The target was a putative quinol monooxygenase from Nocardia yamanashiensis.

Target sequence: MRATFKQTIGAAAGREIHPRRLDFGEPCAAVAAEHRGGICWEERWFMPIQHIVTIQVAPGRAGDFAAAFEALKAVVEREDGCEQYDLLQNMVSPDTLVILERWAGQDLLDKHMRAEGAEHQSLIDALIALWAPGTTPSVLRFDS

Starting minibinder: MKVRLRRSDLERLRELAEEIDDIELLGAYYSEESDTVVFILVDPETGTLYAIINGELKKQVKQ

A model of the two together, with the target as the first chain:
């Protein structure tokens, strides 16, 4: 199986269970009178997820990476839940780049990650081909 | 390369400096196209990571 761009970096494995995360199958009818309006209707509270993916690019290839990234950006920005998908360059080390991502919720981010190994695979492979040899990207996660 | 910093970027840095004596800058990134600045920082005493993203301060979510 071919690993996706983020899956190959072994993103922080901490899927921490949020006790209030909505993995419930049923609405909570008993709390329909809840004051806050955070009612049993299964109203979902989307917490934006910020990812910073740091990539070492092969020496002198940052421009090629940026060009290939534009094709990926064009399709990713149309995905449900994509709020930001930008490429930034290190101010000191020009071949060190980050992809700055914001996603509306975990389910939508999970869908995007599956798309990297499916409908976006050829675009992702073009980026992987430009990694500095012997390196893998790193991922930092921030919730709002 | 010219980098445009927002006043809010500087304010977030100052706020961190008020709470953390010797915060370390791990990286600073810029896109002229999106006019976006990112600082990635760490408190060396605790290992806690922070990001300042276009004037917004984020703290890393630990596992």
């Amino acid at each position: 199986m071919r690993a996706t761009f983020k899956q190959t970096i072994g993103a922080a494995a901490g899927r921490e269970i949020h006790p209030r995360r909505l993995d419930f199958g049923e609405p909570c009818a008993a709390v329909a009178a809840e004051h806050r309006g955070g009612i049993c209707w299964e109203e979902r509270w989307f917490m934006p997820i910020q990812h910073i993916v740091t990539i070492q690019v092969a020496p002198g290839r940052a421009g090629d990476f940026a060009a290939a990234f534009e094709a990926l950006k064009a399709v990713v920005e149309r995905e449900d839940g994509c709020e930001q998908y930008d490429l930034l360059q290190n101010m000191v080390s020009p071949d060190t780049l980050v992809i700055l991502e914001r996603w509306a919720g975990q389910d939508l981010l999970d869908k995007h990650m599956r798309a990297e190994g499916a409908e976006h695979q050829s675009l992702i492979d073009a980026l992987i081909a430009l990694w500095a040899p012997g390196t893998t990207p790193s991922v930092l996660r921030f919730d709002s | 390369m010219k980098v445009r910093l927002r006043r809010s970027d500087l304010e977030r840095l100052r706020e961190l400096a008020e709470e953390i004596d010797d915060i370390e800058l791990l990286g600073a990134y810029y896109s002229e196209e999106s006019d976006t600045v990112v600082f990635i920082l760490v408190d060396p005493e605790t290992g806690t990571l922070y990001a300042i993203i276009n004037g917004e301060l984020k703290k890393q979510v630990k596992q």

Every structure and binding outcome here was predicted from computer models of the pair, and none was measured.

The first trial changed the binder's tyrosine 29 to leucine. The tyrosine, on the first strand, lay against the target's Leu88, Gln89, Asn90 and Val98. The parent, meaning the best design so far, was predicted to remain by far the better binder. Leucine reached the same four residues, while binder Ile40 lost target Leu140, which hardly explained so large a drop.

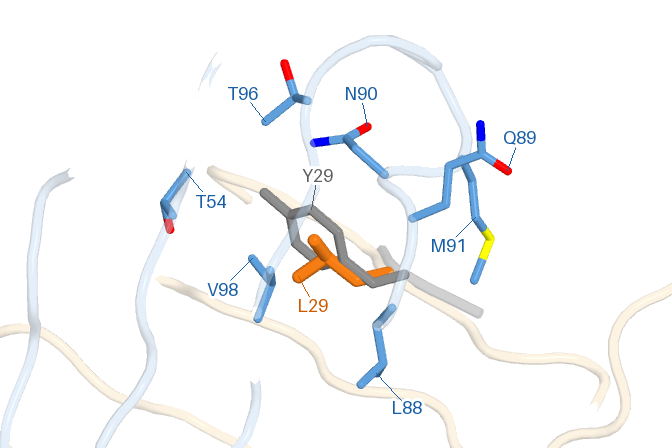
Tyrosine 29 to leucine near target Leu88, Gln89, Asn90 and Val98, with the old side chain gray, the new one orange and target residues blue. Dashes in these pictures mark polar contacts in a single prediction; a bond that most other predictions lack is treated as absent in the text.

The second trial changed tyrosine 29 to threonine and valine 61 to methionine. The valine, in a loop, had a backbone hydrogen bond to target Arg141 and touched Phe142 and Asp143. In this variant, predicted recognition of the target was far poorer. The binder sat differently, with Thr29 on target Phe142 and Met61 over by target Leu87 and Gln89. Neither change could be blamed alone.

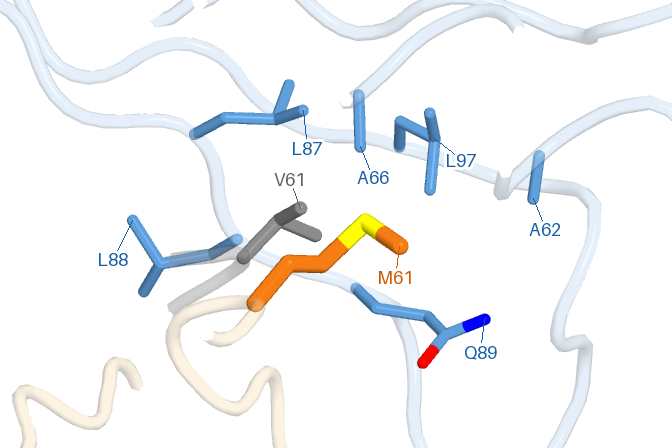
Valine 61 to methionine near target Ala62, Ala66, Leu87 and Gln89, with the parent laid onto the new pose.

Next came tyrosine 30 to glutamate with alanine 51 to valine. The tyrosine bonded backbone to backbone with target Gln89 and touched Met91, and the third-strand alanine met target Phe142. The target was expected to find this a looser partner. Those contacts survived and Val51 added target Ile52, but binder Ile40 lost Ile52, and binder Ser31 and Thr36 left target Leu88. Either the new charge or the added bulk may have cost it.

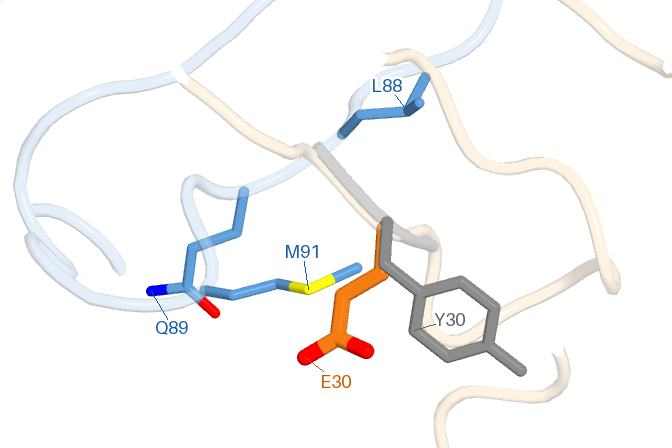
Tyrosine 30 to glutamate beside target Leu88, Gln89 and Met91.

The fourth trial changed alanine 28 to glycine. This first-strand alanine touched target Met91 and shared a backbone hydrogen bond with it. The parent was outperformed in the prediction, and the variant became the new parent. Glycine kept the bond. Binder Phe39 replaced Tyr30 against Met91, binder Met1 gained target Gln89, and binder Val61 traded target Asp143 for Ile17. The benefit may have come from this resettling of neighbors.

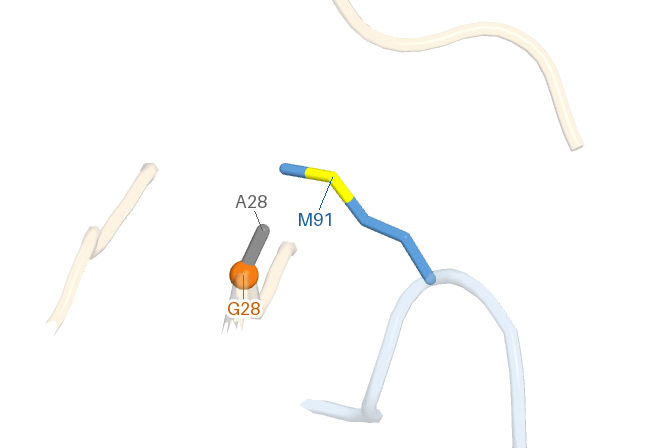
Alanine 28 to glycine beside target Met91.

The fifth trial combined tyrosine 30 to phenylalanine with valine 37 to alanine. The tyrosine still bonded to target Gln89, and the second-strand valine grazed target Leu88 and Met91. Modeled recognition was poorer. The backbone bond held, but binder Ala37 and Phe39 both lost touch with Met91, so thinner packing there was a possible cause, as was the missing hydroxyl.

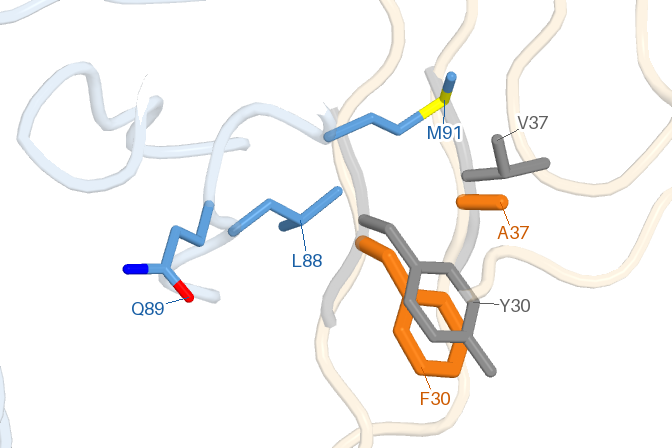
Tyrosine 30 to phenylalanine and valine 37 to alanine near target Leu88, Gln89 and Met91.

The sixth trial changed tyrosine 29 to leucine in the Gly28 parent, where the ring still covered target Leu88, Gln89, Asn90 and Val98. This made a far looser predicted partner. The binder adopted another pose, with Leu29 against target Gln50 and Phe142. Perhaps a branched side chain fitted poorly on the original strand surface.

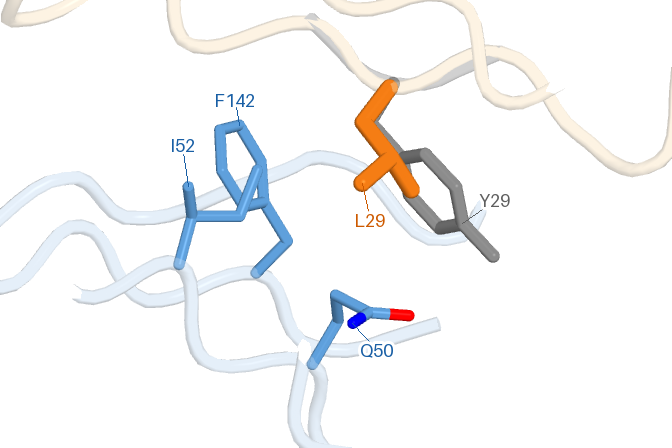
Tyrosine 29 to leucine near target Gln50, Ile52 and Phe142, with the parent laid onto the new pose.

The seventh trial changed alanine 51 to phenylalanine, where a lone methyl group had met target Phe142. The parent was computed to be much the better binder. The ring reached target Ile52, Leu140 and Phe142, and hydrogen bonds appeared elsewhere, but binder Thr36, Ile40 and Val61 each lost a contact. A large ring probably wedged into a space suited to something small.

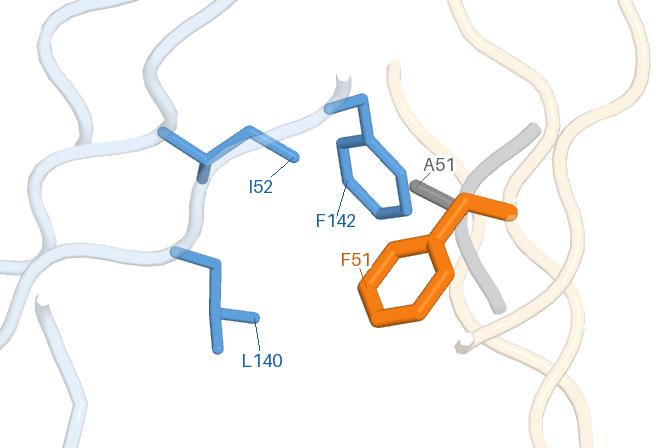
Alanine 51 to phenylalanine among target Ile52, Leu140 and Phe142.

The eighth trial paired glutamate 33 to aspartate with tyrosine 50 to tryptophan. The loop glutamate sat near the like charge of target Glu70, and the third-strand tyrosine only brushed target Phe142. Predicted recognition was essentially intact, and the parent stayed. Aspartate kept the negative charge and tryptophan remained peripheral, which may be why little changed, although binder Lys59 and Val61 gained backbone bonds to target Asp143 and Arg141.

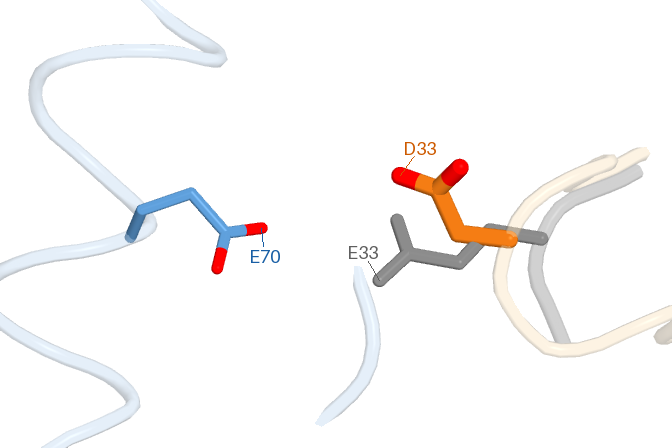
Glutamate 33 to aspartate near target Glu70.

The ninth trial made the change of tyrosine 29 to threonine alone, at the site facing target Leu88, Gln89, Asn90 and Val98. The target was predicted to find it a much looser partner. The pose shifted, again putting Thr29 on target Phe142. Threonine thus needed no second change to upset the model, possibly because its branched, partly polar side chain suited Leu88 and Val98 badly.

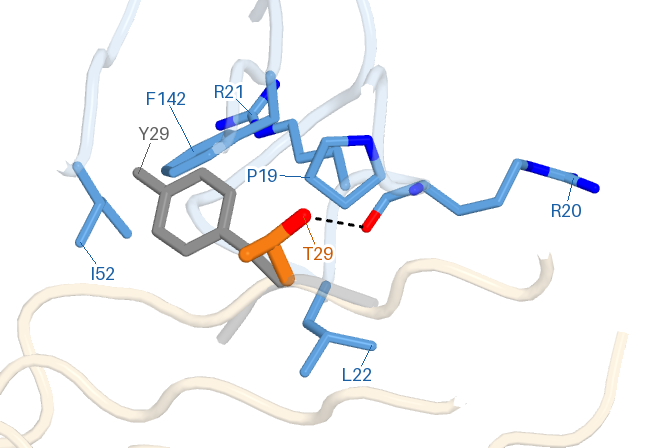
Tyrosine 29 to threonine near target Ile52 and Phe142, with the parent laid onto the new pose.

The tenth trial brought glycine 28 to isoleucine and glycine 47 to glutamate. The former had only its backbone bond to target Met91, and the latter, on the third strand, had no lasting contact. The parent was roughly matched in predicted binding and was kept. Ile28 retained the bond and leaned on Met91 as binder Phe39 withdrew, while Glu47 stayed unengaged. One contact may have replaced another, so small size alone seemed not to explain glycine's earlier gain.

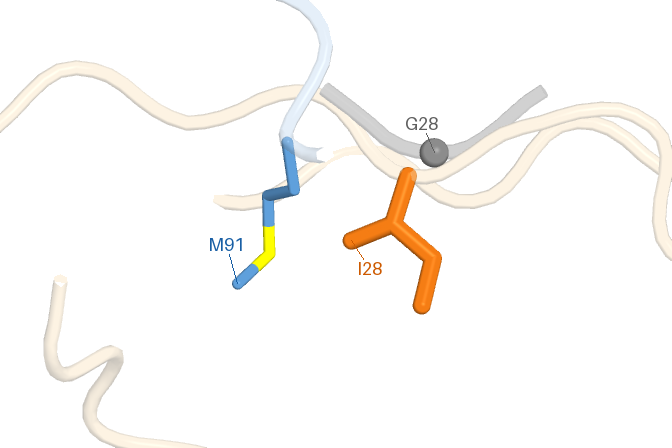
Glycine 28 to isoleucine beside target Met91.

The eleventh trial changed lysine 62 to glutamate, at a loop position with no consistent target contact. Computed recognition was about the same, so the parent stood. Glutamate just grazed target Arg15, and binder Val61 lost target Ile17. The opposite charges probably met too loosely to matter.

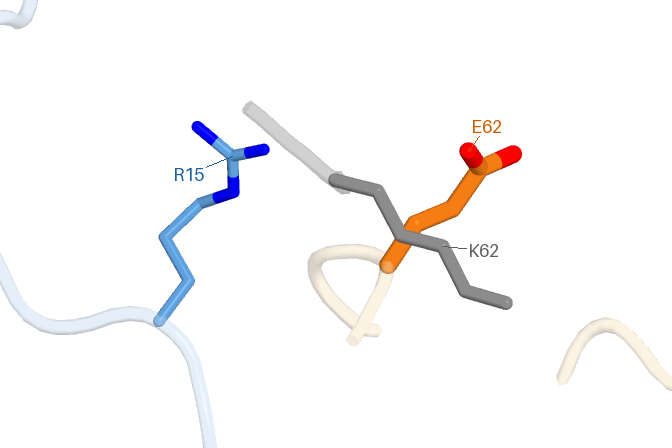
Lysine 62 to glutamate near target Arg15.

The twelfth trial joined methionine 1 to tyrosine with isoleucine 53 to leucine. The terminal methionine touched target Gln89 and Met91, and the third-strand isoleucine touched target Gln50 and Leu100. The modeled result was a looser partner. Tyr1 exchanged Gln89 for target Val92, Leu53 kept both contacts, and binder Lys59 gained bonds to target Asp143. Either new shape might have fitted less well, but the two were not tested apart.

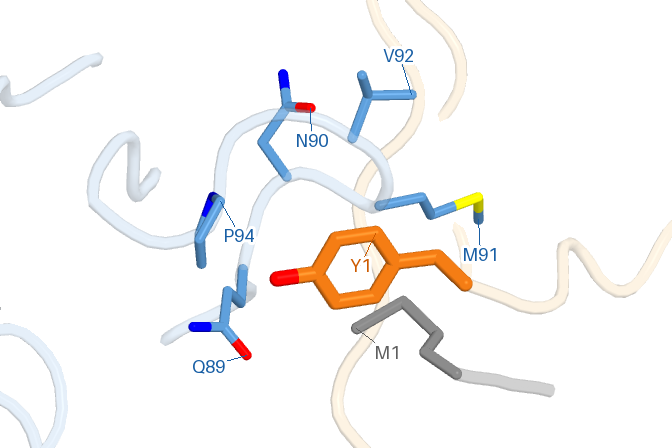
Methionine 1 to tyrosine near target Gln89, Met91 and Val92.

The thirteenth trial changed leucine 13 to methionine and valine 61 to isoleucine. The leucine, in the helix, had no stable target contact, and the valine rested on target Ile17. The variant was predicted to outperform the parent, and both changes were carried forward. Met13 stayed off the interface. Ile61 formed a backbone bond to target Arg141 and nestled against Arg141, Phe142 and Asp143, while binder Lys59 bonded to Asp143. Similar backbone bonds had brought no gain in the eighth trial, so fuller packing by isoleucine was a plausible reason, though Met13 could have contributed.

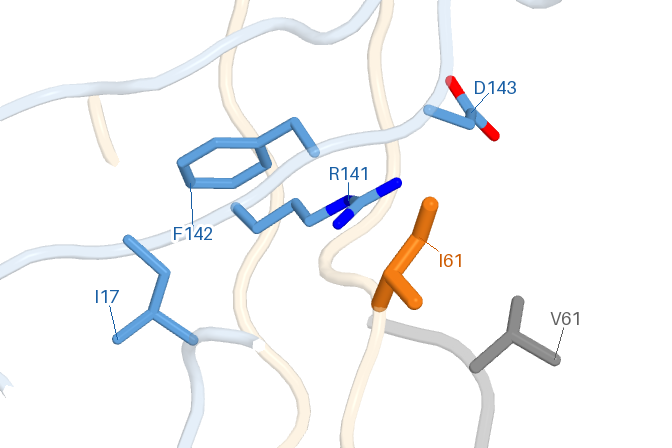
Valine 61 to isoleucine near target Ile17, Arg141, Phe142 and Asp143.

The fourteenth trial changed leucine 57 to phenylalanine, at a fourth-strand position that skimmed target Asp143. Predicted recognition was intact but no better, and leucine stayed. The ring made the same marginal contact, presumably too remote to add anything.

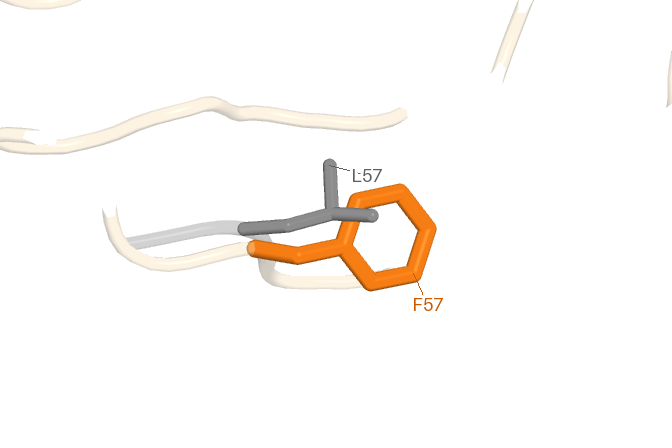
Leucine 57 to phenylalanine, with no target residue close enough to draw.

The fifteenth trial changed valine 38 to glutamate and lysine 59 to glutamate. The second-strand valine pressed against target Leu88 and Leu100, and the fourth-strand lysine bonded to target Asp143. The target was expected to find this a far looser partner. The binder could not be placed reliably, leaving no new contacts to read. Burying a charge between leucines, setting an acid beside Asp143, or both could have been responsible.

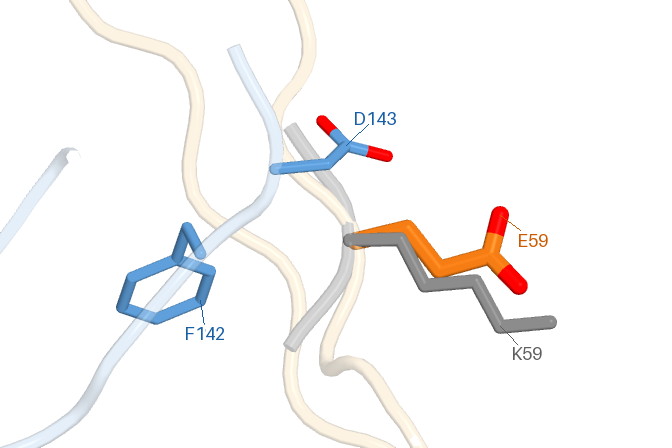
Lysine 59 to glutamate near target Phe142 and Asp143, with the variant laid onto the parent's pose.

The sixteenth trial changed tyrosine 29 to alanine, removing the ring that lay on target Leu88, Gln89, Asn90 and Val98. The parent was about matched as a predicted binder and was retained. Alanine touched only Leu88 and Val98. The ring therefore appeared dispensable, at least in this parent, suggesting that leucine and threonine had suffered from their own shape or chemistry.

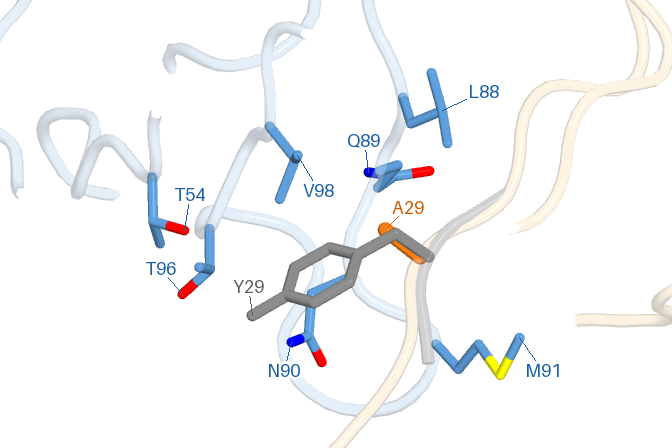
Tyrosine 29 to alanine near target Leu88, Gln89, Asn90 and Val98.

The best design overall, predicted to bind better than the start, carried leucine 13 to methionine, alanine 28 to glycine and valine 61 to isoleucine.

Final sequence: MKVRLRRSDLERMRELAEEIDDIELLGGYYSEESDTVVFILVDPETGTLYAIINGELKKQIKQ

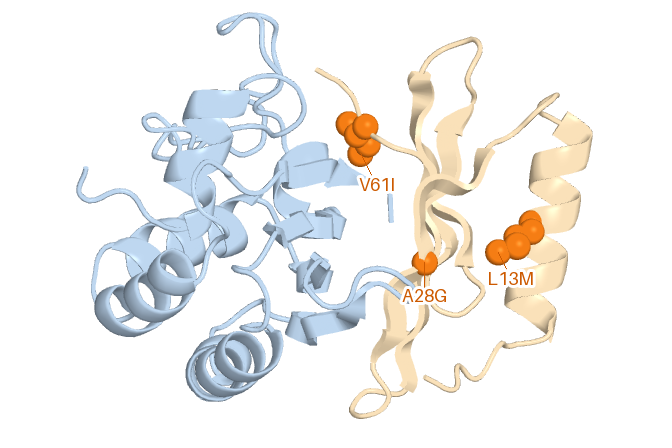
The final complex, with the target pale blue, the binder pale orange and side chains that differ from the start as orange spheres.

The predictions favored a binder held by backbone hydrogen bonds in two places: from its positions 28 and 30 to target Met91 and Gln89, and from 59 and 61 to target Asp143 and Arg141. Between them, the binder's nonpolar Val38, Ile40, Leu49, Ala51 and Ile53 covered the target's Leu88, Leu100, Ile52, Leu140 and Phe142. The models preferred glycine to alanine at 28, with isoleucine tolerated in a paired change. They also favored tyrosine or alanine at 29, a small side chain at 51, and isoleucine at 61 together with methionine at 13.

They argued against leucine or threonine at 29 and a bulky ring at 51. Less certainly, because the changes came in pairs, they disfavored acids at 38 and 59 and the replacements tried for binder Met1, Tyr30, Val37 and Ile53. Changes at the fringe, at binder positions 33, 47, 50, 57 and 62, made little predicted difference, and added contacts alone were no promise of better modeled binding.